# An antibody Fv against an RNA-binding protein from Nitrospirota

Target sequence (possibly one domain of the protein): MCDLKAYVRKNGSEREELLLESVNQVRSEGDEVILRNLFGEEVRVRGLVREVSLVKSRLVVEQV

Starting Fv: VH: EVKLLESGGGLVQPGGSQKLSCAASGFTFSDSSMSWVRQAPGKGLEWIGEINPDGSTINYTPSLKDKFIISRDNAKNTLYLQMSKVRSEDTALYYCAREISGVIRYWGQGTTLTVSS VL: DIVMTQAAFSNPVTLGTSASISCRSSKSLLDSDGNNYLYWYLQKPGQSPQLLIYQGEIYFSGVPDRFSSSGSGTDFTLRISRVEAEDVGVYYCAQDYELPRTFGGGTKLEIK

In silico complex, binder last:
């Protein structure tokens, strides 16, 4: 669980792009998702969390 | 934590050669594309070029293509910039950078090359 | 090569007021996937550049809600409301729509 990777995907697209590694916090604020990693980096994206898989160490935000 | 540390700068005479190094840690170096970017004193940013993870594809800004050679040693987690026939206009702060999804994301602190007059 | 054009200076601003930084590209950065391949970087005095805004839409560490990017195609604007002393530095727009990657000349944000 030490390298959870967050990807972004446009609605209706199959393409994923890596945004942040070592994610340990995910929160929603209004229509935005805020991702934070172990090192204090944050990424703010307008969208919804579509997938979280701890087994695959990945999460996907679908961008709106 | 991603860390990039450039070295090998200093004073070089015109016409000389220099090799810059960038030590990488905090990520799987062999999975990342890497870039070199320079900044002349008081000036803006200029992309020099990039190298893909296994070193098989190297792209340069066309005007710099014959002066610079980018290489990497994945066993040593080190990126290199070989410069030849340096001129006063090559005086700059040289940054090592890590790309994420094709975008320059993390920057080192830079190493300064000074070409003597 | 795609030329990215910025004015070298913003108009000096009073703390707490708004600033706008313009960027124009010589070619449309809007791809068929709907993304503008336009990026904003900040270089604070004495520091390395840092990525602020990815493709005009995704905001990174240290970018408070008072920053916003707008525009599409060839004309882009970074707006900073309620400017603070920590916002001082040089703002670069950049493109990676096609190689070579190119940066604008940078716009220096100055406080009165």
């Amino acid at each position: 669980m030490c390298d959870l990777k967050a990807y972004v995907r446009k609605n209706g697209s199959e393409r994923e792009e890596l945004l942040l590694e070592s994610v340990n916090q995910v929160r929603s604020e209004g229509d935005e998702v805020i991702l934070r990693n172990l090192f204090g980096e944050e990424v703010r994206v307008r969208g919804l969390v579509r997938e979280v898989s701890l087994v695959k160490s990945r999460l996907v935000v679908e961008q709106v | 934590e991603v860390k990039l540390l450039e070295s090998g700068g200093g004073l070089v005479q015109p016409g000389g050669s220099q090799k810059l190094s960038c030590a990488a840690s905090g990520f799987t170096f062999s999975d990342s594309s890497m870039s070199w970017v320079r900044q002349a004193p008081g000036k803006g940013l200029e992309w020099i070029g990039e190298i893909n993870p296994d070193g098989s594809t190297i792209n340069y800004t066309p005007s710099l293509k014959d002066k610079f050679i980018i290489s990497r040693d994945n066993a040593k987690n080190t990126l290199y910039l070989q410069m030849s026939k340096v001129r006063s206009e090559d005086t700059a702060l040289y940054y090592c950078a890590r790309e994420i999804s094709g975008v320059i994301r993390y920057w080192g602190q830079g190493t300064t090359l000074t070409v003597s007059s | 090569d795609i030329v990215m054009t910025q004015a070298a200076f913003s108009n000096p601003v009073t703390l707490g007021t708004s600033a706008s930084i313009s960027c124009r590209s010589s070619k449309s950065l809007l791809d068929s996937d709907g993304n503008n391949y336009l990026y904003w970087y900040l270089q604070k005095p004495g520091q390395s550049p840092q990525l602020l805004i990815y493709q005009g839409e995704i905001y990174f560490s240290g970018v408070p809600d008072r920053f916003s990017s707008s525009g599409s195609g060839t004309d882009f604007t970074l707006r900073i409301s309620r400017v603070e002393a920590e916002d001082v530095g040089v703002y670069y727009c950049a493109q990676d729509y096609e190689l070579p990657r190119t940066f604008g000349g940078g716009t220096k944000l100055e406080i009165k």

## The site

The site is built mostly from strands of the target. It offers hydrophobic side chains (V8, L18, L19, V43, V45), acidic ones (E17, E21, E41, E42), the basic R44 and the polar Q63, with K10, R15 and F39 in loops. The starting Fv meets it mainly through CDR-H3 and CDR-L2.

Binder residues carry the prefix VH or VL, and residues without a prefix belong to the target. Numbering runs sequentially along each chain and follows no antibody scheme. All structures here are modeled, and every effect on binding is a prediction drawn from them, not a measurement. Each step modifies the best design so far and is compared with it.

## CDR-H3 and the target's strands

Step 1 is VH I100T, and with it the binder is predicted to hold the target much more loosely. VH I100, in CDR-H3, rests against L18. With threonine there, the model finds no reliable way to place the Fv on the target. Threonine keeps isoleucine's branched shape but is smaller and carries a hydroxyl, so it probably makes a poor partner for a leucine. The starting design stays.

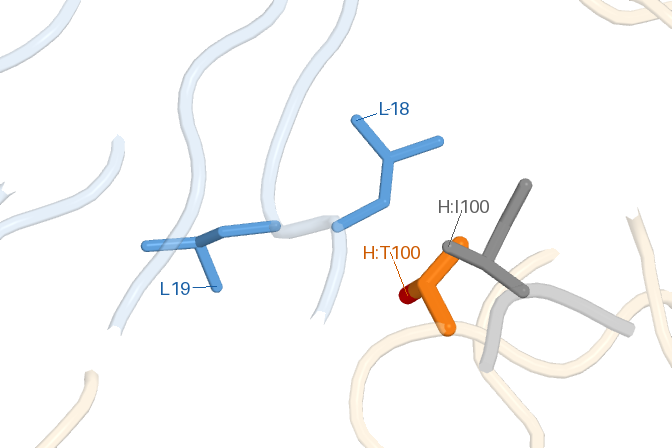
VH I100T beside the target's L18 and L19, with the old side chain in gray, the new one in orange and target residues in blue. Only one of the repeated predictions is pictured each time, with dashes for its possible hydrogen bonds; a bond that most other predictions lack is treated as absent in the text.

In step 2, the VH R105K variant's predicted grip is looser than before. VH R105, also in CDR-H3, forms a salt bridge with E41, whereas the lysine variant has no dependable docked structure. Both residues are positive, so charge alone seems insufficient. Arginine reaches farther, and its flat guanidinium can engage both oxygens of a carboxylate. The arginine is kept.

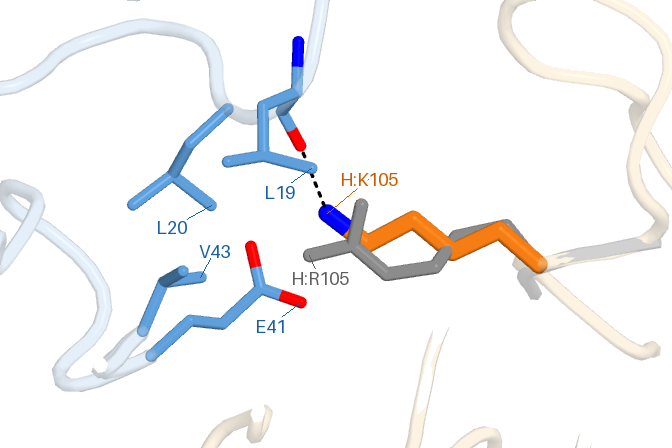
VH R105K, shown with the target's L19, L20, E41 and V43.

Step 3 is VH I100L, which in terms of predicted binding makes the binder superior to the best design so far. Isoleucine contacts L18, while leucine contacts both L18 and L19. Elsewhere, the hydrogen bond from the framework residue VL Y54 to E17 disappears. Leucine is just as large and nonpolar as isoleucine but branches farther from the backbone, which may fit this surface better. Together with step 1, this suggests that the position needs hydrophobic bulk of a suitable shape. VH L100 is carried forward.

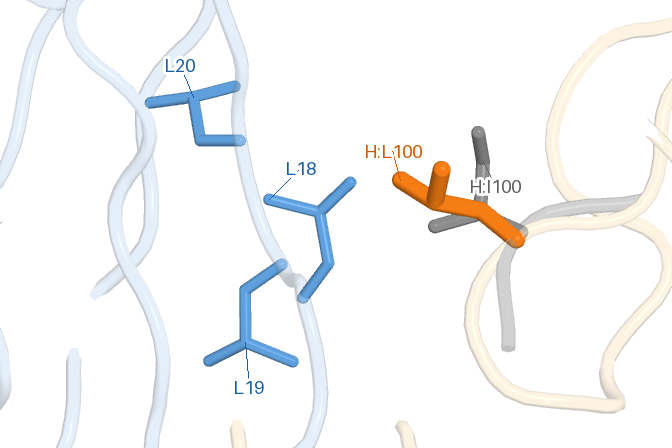
VH I100L, shown with the target's L18, L19 and L20.

Judged against this new best design, step 4, VH S101N, confers essentially no change in computed binding. VH S101 in CDR-H3 lies against E17 and hydrogen bonds to the backbone of L18. Asparagine does the same and also packs against L18. Meanwhile, VL Y54 regains its bond to E17 but loses contact with L19. Either small polar side chain apparently meets the needs of the target backbone, and the serine stays.

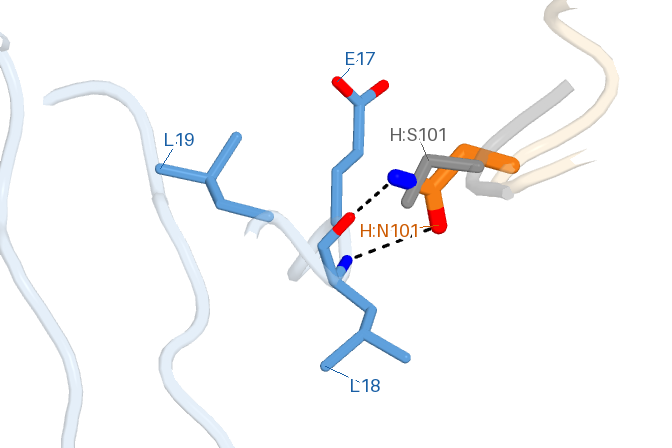
VH S101N, shown with the target's E17, L18 and L19.

## The E41–R44 stretch and the light-chain loops

In step 5, the VH R105W + VL Y59Q variant is predicted to bind far worse. Beforehand, VH R105 pairs with E41, and VL Y59 in CDR-L2 packs against R44 while their backbones hydrogen bond. Afterward, the complex cannot be modeled with confidence. Tryptophan cannot form the salt bridge, and glutamine offers R44 no aromatic face. Either loss could matter, and this step cannot separate them. Neither substitution is kept.

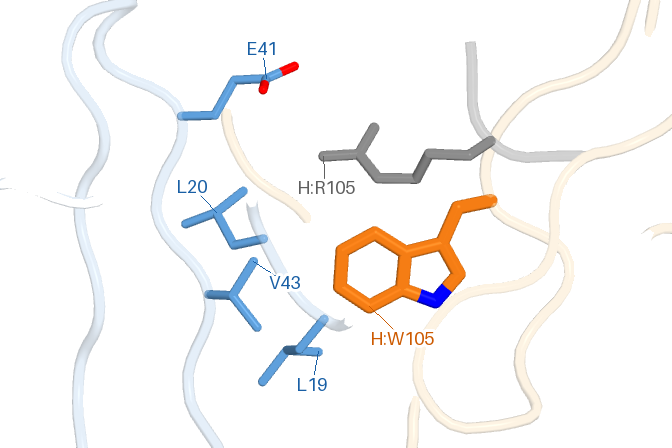
VH R105W, one substitution of the pair, shown with the target's L19, L20, E41 and V43.

Swap in VL F60E for step 6, and the Fv is expected to end up a much weaker binder. VL F60 in CDR-L2 sits against V43, and the glutamate variant has no trustworthy placement on the target. A carboxylate at this spot would face nonpolar surface close to the acidic E42, so lost packing and unfavorable charge are both plausible causes. The phenylalanine remains.

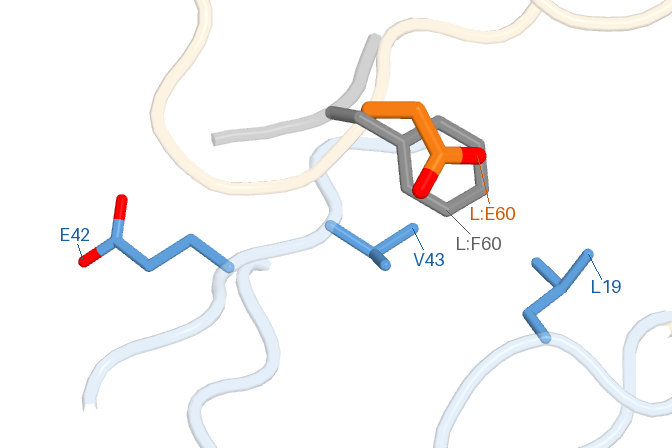
VL F60E laid onto the earlier design's pose, with the target's L19, E42 and V43.

With VL E57D, step 7, the binder is predicted to hold the target more tightly. In this CDR-L2 position, glutamate and aspartate both form a salt bridge with K10 and a hydrogen bond with Q63. The differences lie nearby: VL Q55 now packs against K10, and VL N35 in CDR-L1 gives up its hydrogen bond to that lysine. Aspartate is shorter by one methylene and may hold the same partners with less flexibility, though the contacts do not settle the reason. VL D57 is carried forward.

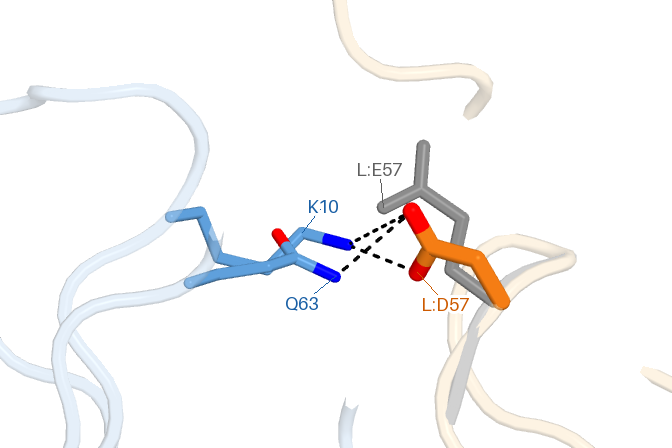
VL E57D, shown with the target's K10 and Q63.

In step 8, the VL Y37F + VL S61N variant's modeled grip is tighter than before. VL Y37 in CDR-L1 only grazes R15, and phenylalanine, which lacks the hydroxyl, makes no lasting contact with the target. At VL position 61 in CDR-L2, serine and asparagine make the same backbone-to-backbone hydrogen bond with E42. Elsewhere, VL Q55 gains a hydrogen bond to K10, and VL Y54 trades its contact with L19 for a hydrogen bond to E17. The benefit may therefore be indirect, and it cannot be assigned to either substitution alone. Both enter the best design so far.

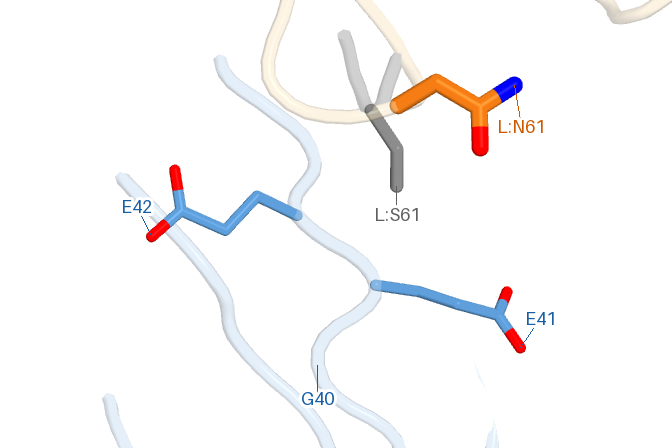
VL S61N, one substitution of the pair, shown with the target's G40, E41 and E42.

## Charged positions facing E21, E41 and K10

Step 9 is VH R98Y, which presumably leaves the binder far inferior to the best design so far in binding the target. VH R98, at the base of CDR-H3, forms a salt bridge with E21. With tyrosine, no convincing bound arrangement emerges. A phenol can donate a hydrogen bond but cannot balance a negative charge, which likely explains the loss. The arginine stays.

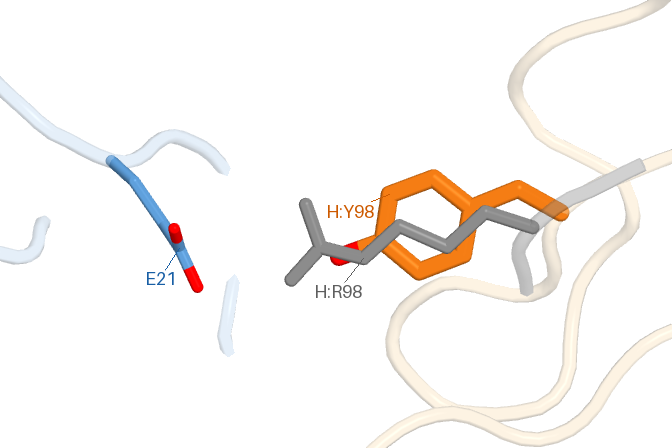
VH R98Y, shown with the target's E21.

Judged against the same design, step 10, VH R105Y, confers greatly diminished predicted binding. The salt bridge to E41 is no longer possible, and the Fv's position on the target becomes uncertain. Here the aromatic substitution comes alone, unlike in step 5. Since lysine also falls short, E41 appears to favor both the charge and the geometry of arginine, which is retained.

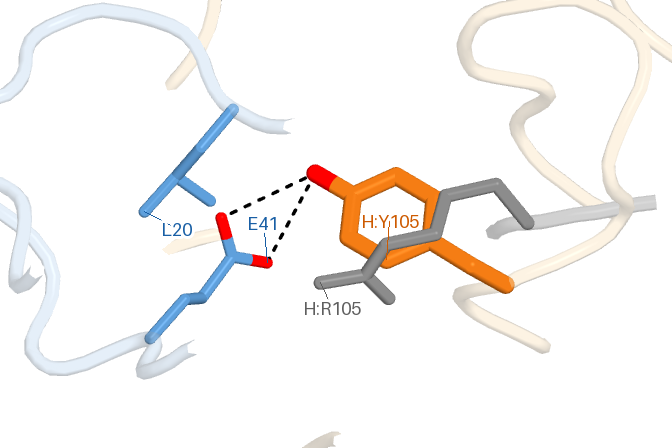
VH R105Y, shown with the target's L20 and E41.

In step 11, the VL D57A variant is computed to bind worse. Aspartate engages K10 and Q63, whereas alanine merely brushes R44 and Q63. The hydrogen bond from VL Q55 to K10 goes as well. This suggests that the gain in step 7 depends on keeping the carboxylate, and that shortening the side chain is not enough. VL D57 stays.

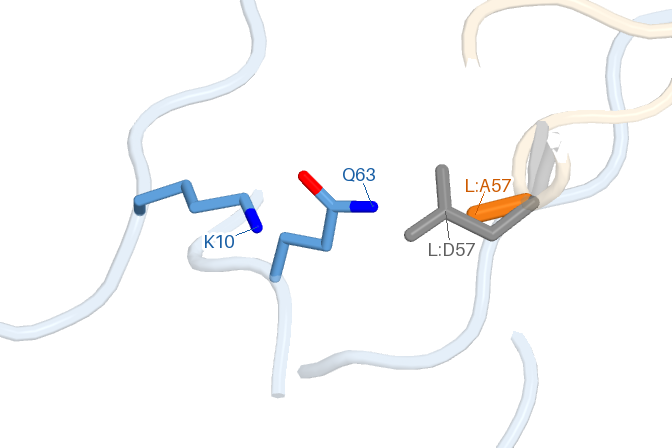
VL D57A, shown with the target's K10 and Q63.

## The surface around V8, K10 and L19

Swap in VH S101M + VL I58N for step 12, and the prediction is a much weaker binder. VH S101 hydrogen bonds to the backbone of L18, while VL I58 in CDR-L2 nestles against V8, L19 and V45. The variant yields no reliable complex. Methionine lacks the polar group that serine and asparagine share, and the new VL asparagine brings an amide to a hydrophobic patch. Both are plausible mismatches, but their effects cannot be told apart. The pair is discarded.

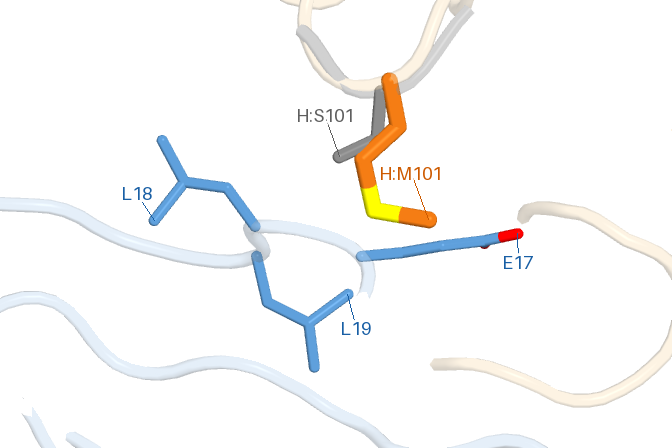
VH S101M, one substitution of the pair, laid onto the earlier design's pose with the target's E17, L18 and L19.

With VL D57L, step 13, the binder is expected to hold the target far more loosely. Like alanine, leucine loses the salt bridge to K10 and the hydrogen bond to Q63, making only glancing contact with R44 and Q63. VL N35 recovers its bond to K10, but VL Y54 loses its bond to E17. The larger penalty may reflect the cost of putting nonpolar bulk among polar partners. The aspartate is kept.

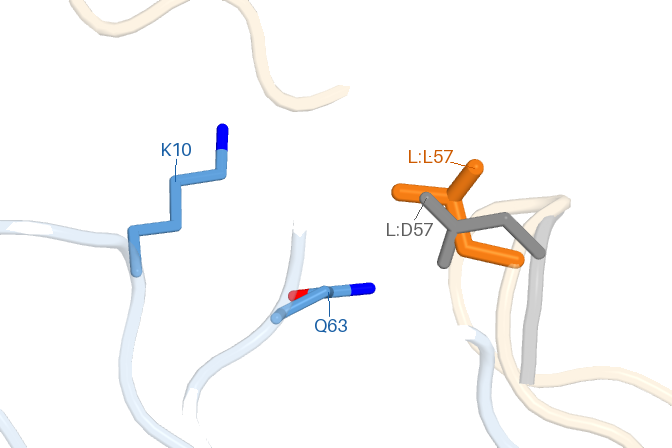
VL D57L, shown with the target's K10 and Q63.

In step 14, the VL G56I variant's predicted grip is about the same as before. Although this position lies in CDR-L2, between residues that engage K10, neither glycine nor isoleucine makes a persistent contact with the target. The added side chain seems to be accommodated without contributing anything, so the glycine stays.

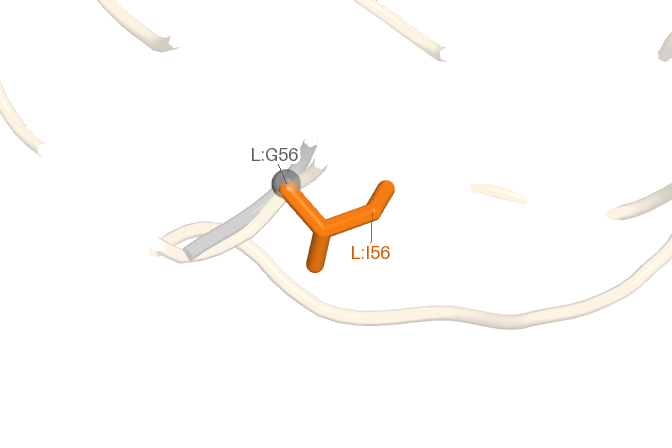
VL G56I, with no target residue close enough to be drawn.

Step 15 is VL Q55W, which in terms of predicted binding makes the binder far inferior to the best design so far. VL Q55 in CDR-L2 hydrogen bonds to K10, while tryptophan instead packs against V8, E17 and L19. The changes spread across the interface. VH R105 loses its salt bridge to E41, VL Y54 loses its bond to E17, and both now hydrogen bond to the backbone of L19. VH L100 picks up contact with E21, and the framework residue VH E1 leaves F39. The large ring probably shifts the Fv, gaining local packing at the expense of more valuable interactions. The glutamine is retained.

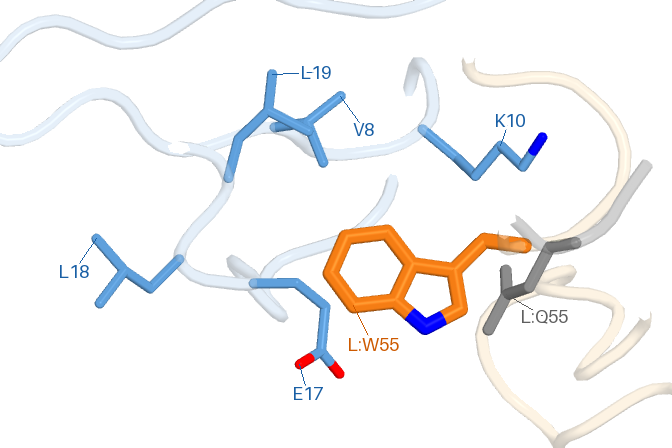
VL Q55W, shown with the target's V8, K10, E17, L18 and L19.

## The resulting complex

The best design overall is the one from step 8, which carries VH I100L + VL Y37F + VL E57D + VL S61N. It is predicted to bind far better than the starting Fv, and its interface is modeled with confidence.

Final Fv: VH: EVKLLESGGGLVQPGGSQKLSCAASGFTFSDSSMSWVRQAPGKGLEWIGEINPDGSTINYTPSLKDKFIISRDNAKNTLYLQMSKVRSEDTALYYCARELSGVIRYWGQGTTLTVSS VL: DIVMTQAAFSNPVTLGTSASISCRSSKSLLDSDGNNFLYWYLQKPGQSPQLLIYQGDIYFNGVPDRFSSSGSGTDFTLRISRVEAEDVGVYYCAQDYELPRTFGGGTKLEIK

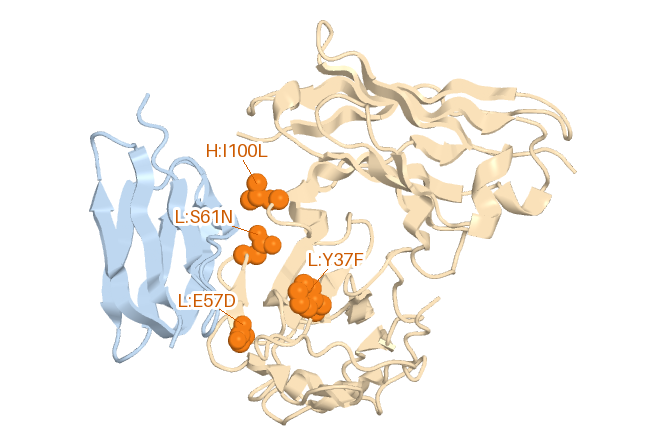
The whole final complex, with the target in pale blue, the binder in pale orange and the side chains that differ from the start as orange spheres.

## What this target wants

The predictions favor matching the target's charges closely. That means arginine at VH 98 for E21, arginine at VH 105 for E41, and an acid at VL 57, preferably aspartate, for K10 and Q63. The final model also pairs VL D33 with R15, although no step tests this.

For the nonpolar surface, they favor leucine at VH 100 against L18 and phenylalanine at VL 60 against L19 and V43. VL I58 covers V8, L19 and V45, and VL Y59 lies against R44, but both are changed only in pairs, so their individual importance is less certain.

Polar contacts complete the interface. Serine or asparagine at VH 101 suits the backbone of L18, glutamine at VL 55 suits K10, and VH Y106 and VL Y54 bond to E41 and E17. The VL backbone at positions 59 and 61–64 hydrogen bonds with E42 and R44. VL F37 and VL N61 are favored as a pair, while VL 56 accepts isoleucine without benefit.

The predictions argue against replacing the salt-bridging residues with uncharged ones, treating lysine as equivalent to arginine at VH 105, putting polar or charged groups on the hydrophobic contacts, and adding bulk at VL 55 that disturbs the rest of the interface.